Q: The target is ATP-dependent Clp protease adapter protein ClpS from Nostocales: MSVETIEKRSTTRKLAPQYRVLLHNDDYNSMEYVVQVLMTTVPSITQPQAISIMMEAHTNGLALVITCAQEHAEFYCETLKSHGLSSTIEPDE

The starting nanobody, numbered sequentially along its chain, is: QVQLQESGGGLVQPGGSLRLSCAASGDLSWIIETGWYRQAPGHQRELVAVKDFRGNTKYTESVKGRFTISRDNARKMVYLQMNSLKPEDTAVYYCNARRLRADGPELDYEDYWGQGTQVTVSS

Co-folded model of the target and the binder:
């Protein structure tokens, strides 16, 4: 086993590919519902953050919910959609 | 419903200071902006200082550098520190809270007002 092999196996600082989870404008659900779904779907989001995300999506058509690893981004996006919200993901770059 | 109660007004000499307080109660969950407005006799009510839920502040030009808005979320209080007071600052000062009506899909706001507190600056 080479020293180079050990160093590659110890790349603990390498981040998984990052994705942006996006919320799109919603003309049908109440703002209270949108905020509630955001907070239950992504537990790290506080109420002020959820309100800001919802207001940005409403005014600009699109808002960033969170940036995270692809597996989590796909889960969040599908969960948001399962609750009737419009969501997509895209690579962070 | 949101209820607002101002205090701290009074008579002060030019160059003096006052600190206004506003106690908020009721359903505060959707308050997106709080602040202070004032109205002198014969004039329209005007913005003095506001602070939004993100912490951004806005001041009318005539009070910049002299007045400071602050907020204590735990005590549900909004304050206005007024320094270097001038006779033209004489007015009734009103606490305001702007609530987002969140039960529908559209951005729609409702303003709540306190009863006002008189500030009089005279020599």

A: Every structure and binding change here is a computational prediction, not an experimental observation.

Q: Is it correct to say that the nanobody's F53L/E106R mutant outperforms the starting design in predicted binding?

A: Yes, it outperforms it. In CDR2, F53 lies against target P48, I51, S52 and M55, while the smaller leucine keeps only I51. In CDR3, E106 sits near the target's like-charged D27. Arginine only grazes that area but plausibly removes a repulsion. Binder I32 and L100 also gain contact with target M55, and binder R54 forms a salt bridge to target E56. Neither edit can be credited alone. Both enter the template, the best design so far, on which each mutant is built.

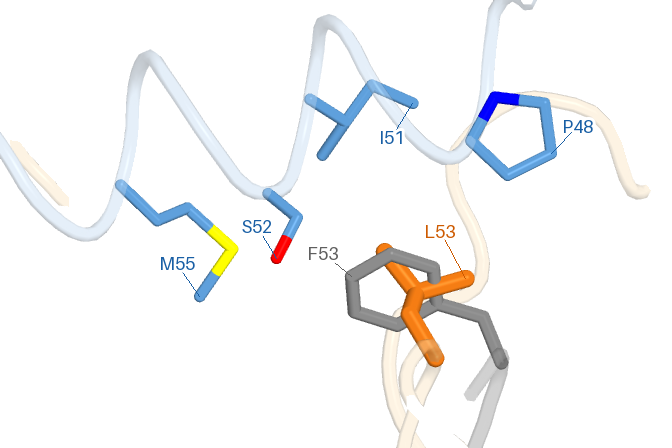
F53L beside target P48, I51, S52 and M55, with the old side chain gray, the new one orange and target residues blue. Throughout, dashed lines are the polar contacts of just the one model drawn; the text goes by what most predictions agree on, which may be fewer bonds.

Q: Would S29K/I32L be expected to bind more weakly than the template, or more strongly?

A: Far more weakly, most likely. In CDR1, S29 has a backbone hydrogen bond with target Q47, whereas lysine simply rests against that residue. Position 32 touches target M55 with either side chain. The lost bond or leucine's different branching could be responsible.

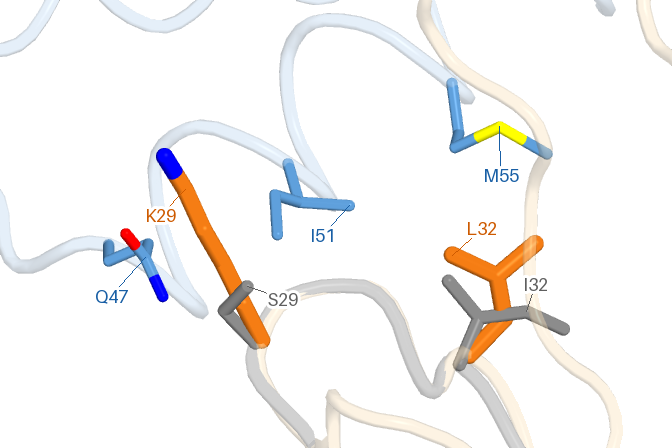
S29K and I32L with target Q47, I51 and M55.

Q: Is L100D/Y109H predicted to strengthen or weaken binding?

A: It is predicted to weaken it greatly. In the template's CDR3, L100 meets target M31 and M55, and Y109 also leans on that M55. The mutant cannot be placed reliably, so its contacts are unknown. Burying a charged aspartate against greasy methionines is probably costly, though the histidine may contribute.

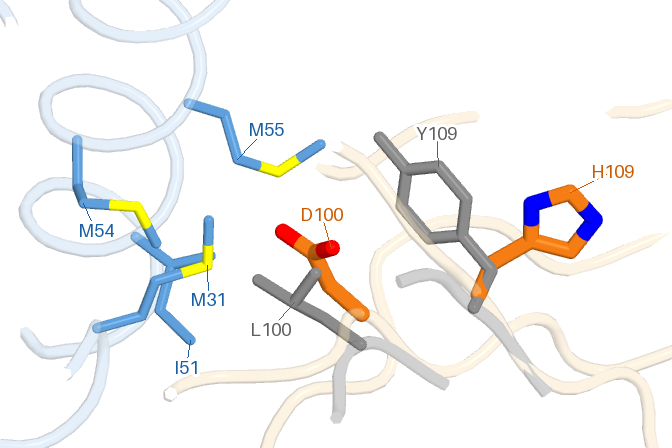
L100D and Y109H laid onto the template's pose, near target M31 and M55.

Q: In modelled binding, is L53E/R101N an improvement or a regression?

A: A regression. Binder L53 nestles against target I51, but glutamate gives that up and only skims target S52 and M55. Position 101 loses a faint touch on target M31, and binder D103 ends up near the target's like-charged E32. Lost hydrophobic contact and added repulsion are both plausible causes.

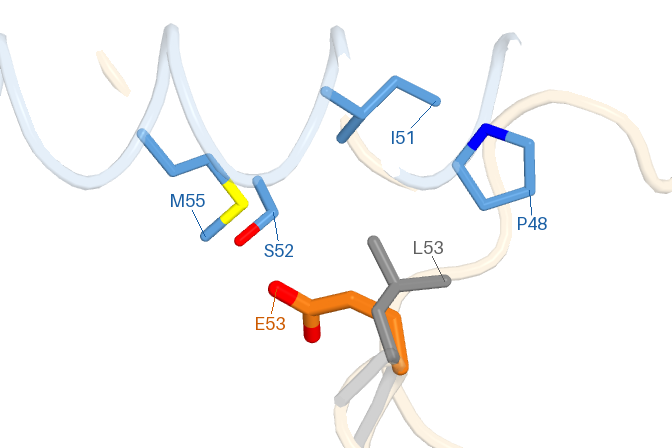
L53E among target P48, I51, S52 and M55.

Q: Is it fair to say that D103N/L107I outperforms the template in predicted binding?

A: No, it underperforms. In CDR3, position 103 brushes target S30 before and after, and position 107 stays against target M31 and H58. These contacts do not explain the decline.

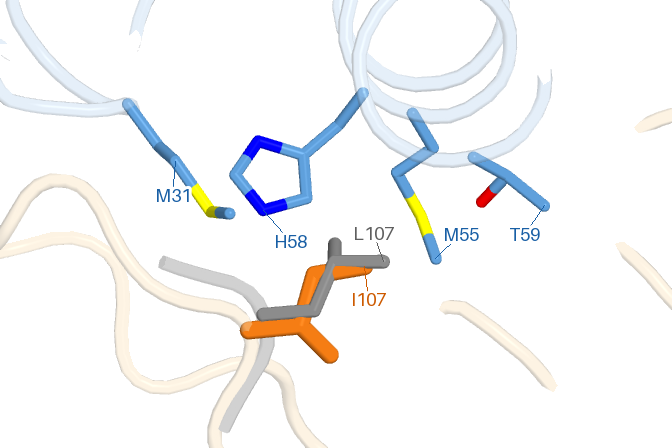
L107I with target M31, M55, H58 and T59.

Q: Would I32W/R54D be expected to bind more weakly or more strongly?

A: More strongly, most likely. Tryptophan keeps position 32 on target M55 and offers a broad ring, a good partner for methionine. R54D trades a salt bridge with target E56 and packing against target S52 for a hydrogen bond to that serine. Binder W30, L53 and L107 gain contact with target M31, P48 and M55 respectively, while binder L100 leaves target M31 and binder Y109 leaves target M55. The benefit may lie in this overall resettling. Both edits join the template.

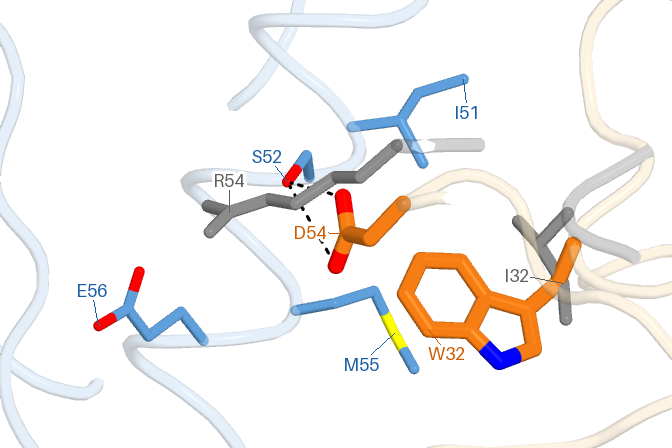
I32W and R54D with target I51, S52, M55 and E56.

Q: Is A102L/P105Y predicted to strengthen or weaken binding?

A: To weaken it sharply. The backbone of binder A102 hydrogen-bonds to the backbone of target M31 and E32, while binder P105 sits against target D27 and Y28. No dependable bound arrangement emerges for the mutant. Two larger side chains may keep this stretch of CDR3 from seating.

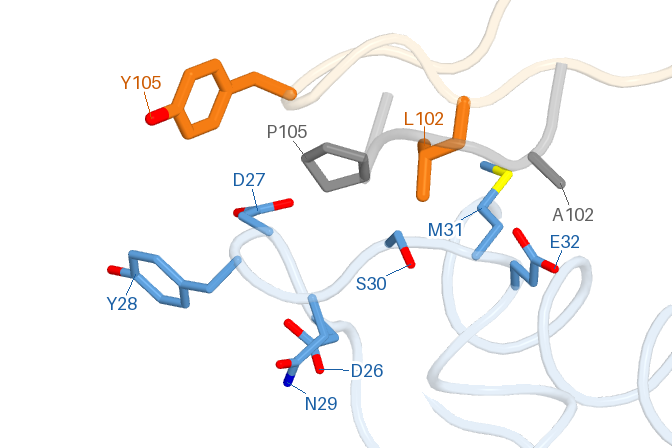
A102L and P105Y overlaid on the template's pose, along target D26 through E32.

Q: For computed binding, is W30V/P105Y an improvement or a regression?

A: A large regression. In CDR1, W30 spans target M31, E32, V35 and I51, a mostly hydrophobic patch that valine is probably too small to cover. The mutant's placement is uncertain, however, and P105Y again replaces the proline beside target D27 and Y28, so either edit could be at fault.

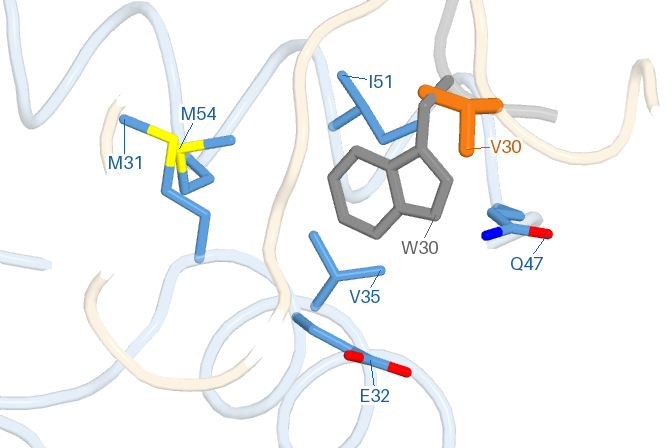
W30V laid onto the template's pose, near target M31, E32, V35 and I51.

Q: Is it correct that G104S/L107I is predicted to outperform the template?

A: Yes, it comes out ahead. Serine preserves position 104's backbone hydrogen bond to target M31, and isoleucine keeps position 107 against target M31, M55 and H58. Binder L100 regains target M31, while binder A102 stops packing against target E32. Serine is less flexible than glycine and might steady the loop, but neither edit is isolated, and L107I also appears in an earlier losing pair. Both are carried forward.

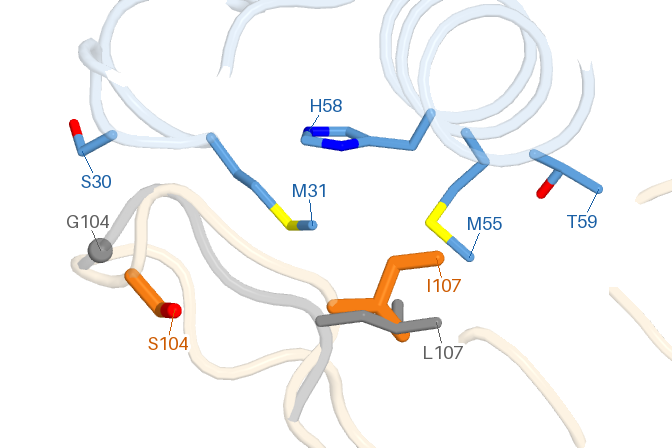
G104S and L107I with target S30, M31, M55 and H58.

Q: Would W30V/D54L be expected to bind more weakly or more strongly?

A: Much more weakly, most likely. The edits remove the ring covering target M31, E32, V35 and I51, and the carboxylate at the position bonded to target S52. The new contacts cannot be trusted. A second heavy loss with W30V suggests that the tryptophan matters, without proving it.

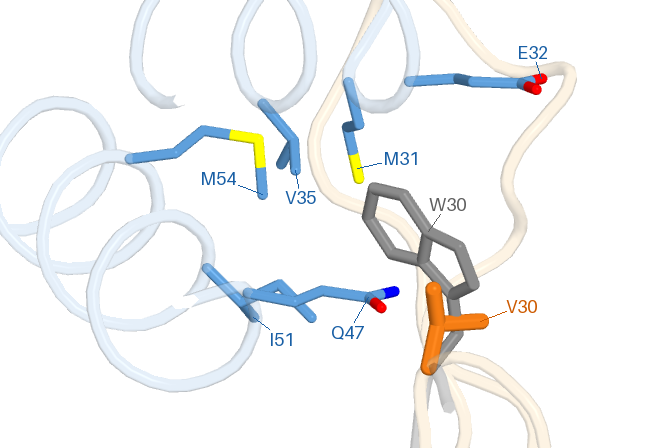
W30V with target M31, E32, V35 and I51.

Q: Is P105I/D108S predicted to strengthen or weaken binding?

A: Neither; predicted binding stays about the same. Isoleucine keeps proline's contacts with target D27 and Y28 and adds N29, but the backbone hydrogen bond to target H58 disappears. Position 108, previously without a steady partner, now grazes target M31, which binder I107 leaves. Small gains and losses may cancel, and the template stays unchanged.

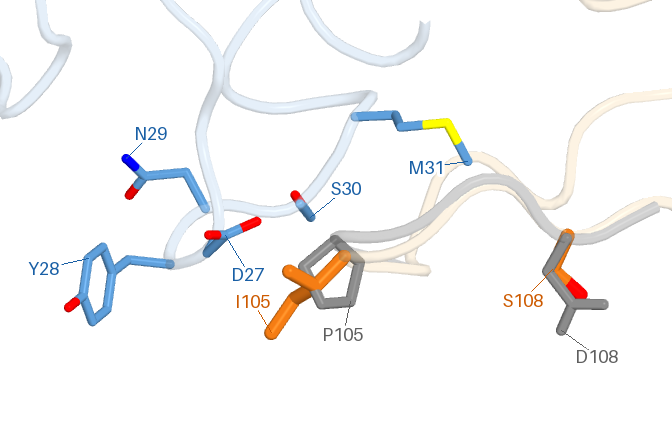
P105I and D108S with target D27, Y28, N29 and M31.

Q: In predicted binding, is D54K/R106D an improvement or a regression?

A: A severe regression. In the template, D54 hydrogen-bonds to target S52, and R106 lightly touches target D27, M31 and H58. With both charges reversed, the nanobody finds no convincing position. An acid at 106 may restore the repulsion with target D27 suspected for the original glutamate, and lysine may not reproduce the bond to the serine.

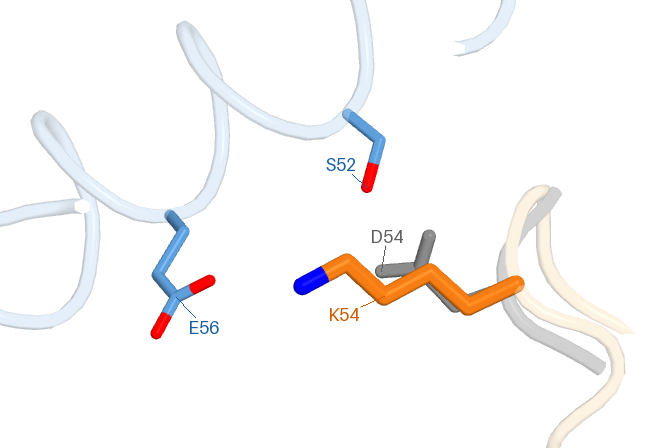
D54K superimposed on the template's pose, beside target S52 and E56.

Q: Is it fair to say that R99K/P105I outperforms the template in modelled binding?

A: No, it is on par. Binder position 99 has no stable target contact either way. I105 touches target D27, Y28 and N29, this time keeping the backbone bond to target H58, while binder I107 again loses target M31. Isoleucine seems tolerated at 105, but neither edit is kept.

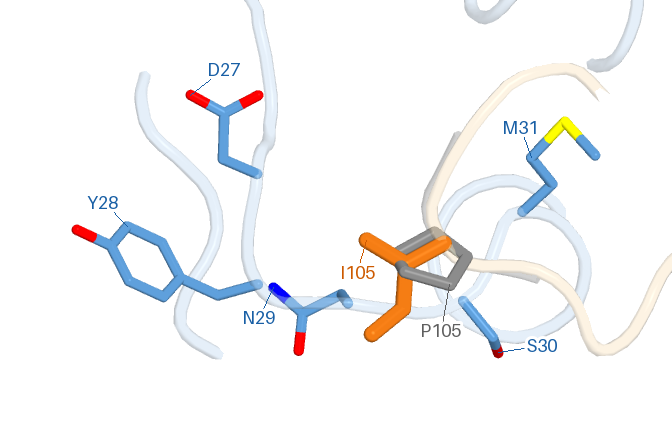
P105I beside target D27, Y28 and N29.

Q: Would A102M/P105I be expected to bind more weakly or more strongly?

A: Far more weakly, most likely. Methionine retains the backbone bonds to target M31 and E32 and adds packing against the latter. I105 stays on target D27 and Y28 without the bond to H58, and binder L100 loses target M31. Since P105I is tolerated in two other pairs, suspicion falls on A102M, whose bulk may shift the loop.

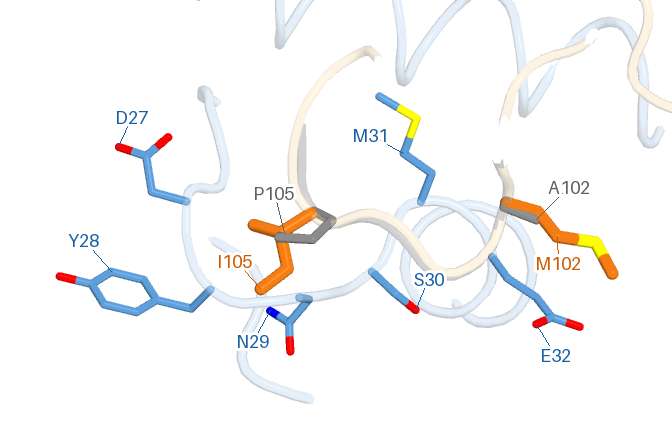
A102M and P105I with target D27, Y28, M31 and E32.

Q: Is L100F/R106G predicted to strengthen or weaken binding?

A: To weaken it greatly. Binder L100 fits against target M31 and M55, while R106 only skims the target. The mutant has no reliable pose to compare. Phenylalanine is hydrophobic too, but its rigid ring may not fit leucine's space, and glycine may loosen CDR3.

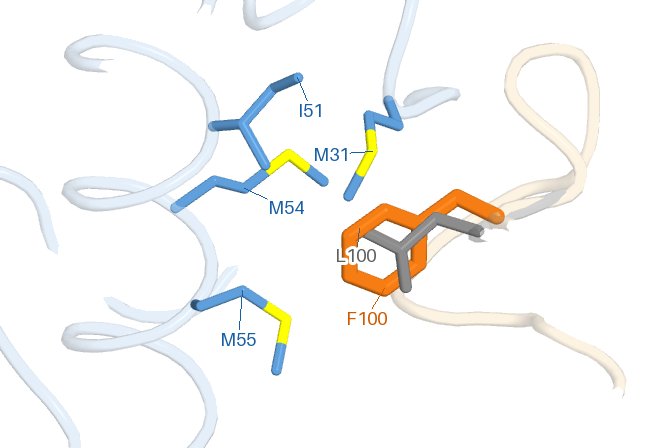
L100F with target M31, I51, M54 and M55.

Q: For computed binding, is W32I/S104G an improvement or a regression?

A: A major regression. Both edits restore starting residues. In the current template W32 reaches target I51 and M55, whereas isoleucine reaches only M55. Glycine keeps the backbone bond to target M31. Binder W30 loses that methionine, although binder A102 and Y109 gain packing on target E32 and M55 respectively. This suggests that W32, S104 or both contribute to the earlier gains.

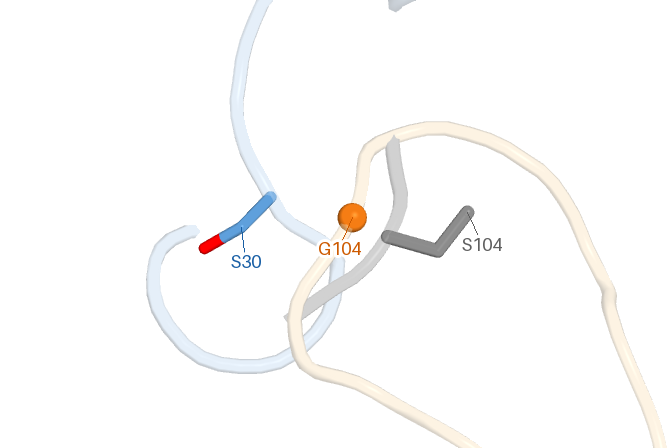
S104G next to target S30.

Q: Is it correct that D54A/A102Y is predicted to outperform the template?

A: No, it underperforms by a wide margin. Alanine at 54 loses the hydrogen bond to target S52 and hardly reaches it. Tyrosine at 102 keeps the backbone bonds to target M31 and E32 and adds packing against the latter. The missing bond, the added bulk or both may be responsible.

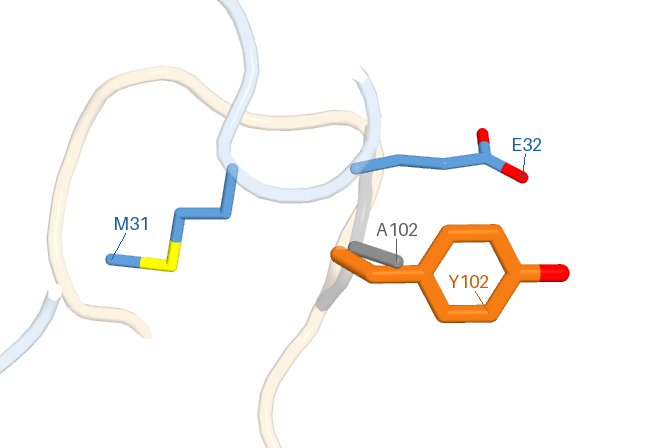
A102Y beside target M31 and E32.

Q: Which design comes out best overall?

A: The template carrying I32W, F53L, R54D, G104S, E106R and L107I. It is predicted to bind far better than the start, with a confidently modelled interface.

Its sequence is: QVQLQESGGGLVQPGGSLRLSCAASGDLSWIWETGWYRQAPGHQRELVAVKDLDGNTKYTESVKGRFTISRDNARKMVYLQMNSLKPEDTAVYYCNARRLRADSPRIDYEDYWGQGTQVTVSS

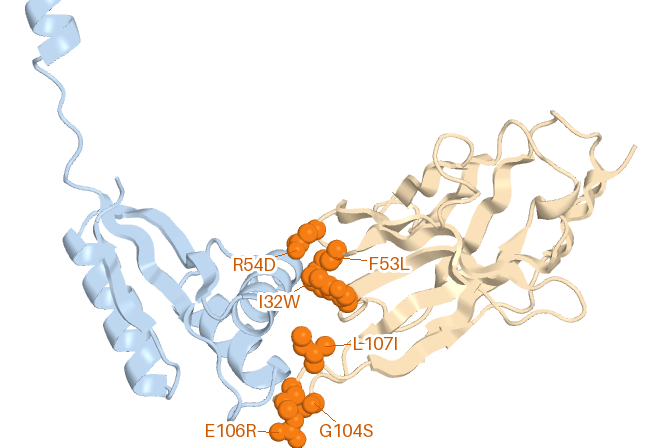
The final complex, with the target pale blue, the binder pale orange and side chains that differ from the start as orange spheres.

Q: What does this target want from a binder?

A: The predictions favor hydrophobic cover over the target's helical residues M31, I51 and M55. The binder supplies it with tryptophans at 30 and 32, leucines at 53 and 100, and isoleucine at 107, while its D54 adds a hydrogen bond to target S52.

They also favor a CDR3 lying backbone to backbone with target M31 and E32, through a small alanine at 102 and a serine at 104. At binder position 105, either proline or isoleucine suits target D27 and Y28.

Because the edits come in pairs, the warnings are inferences. The predictions argue against shrinking either tryptophan, enlarging binder A102, placing tyrosine at 105 or phenylalanine at 100, and giving up the hydrogen bond at 54. They also disfavor acids at binder positions 53 and 100, which face hydrophobic surface, and at 106, beside target D27.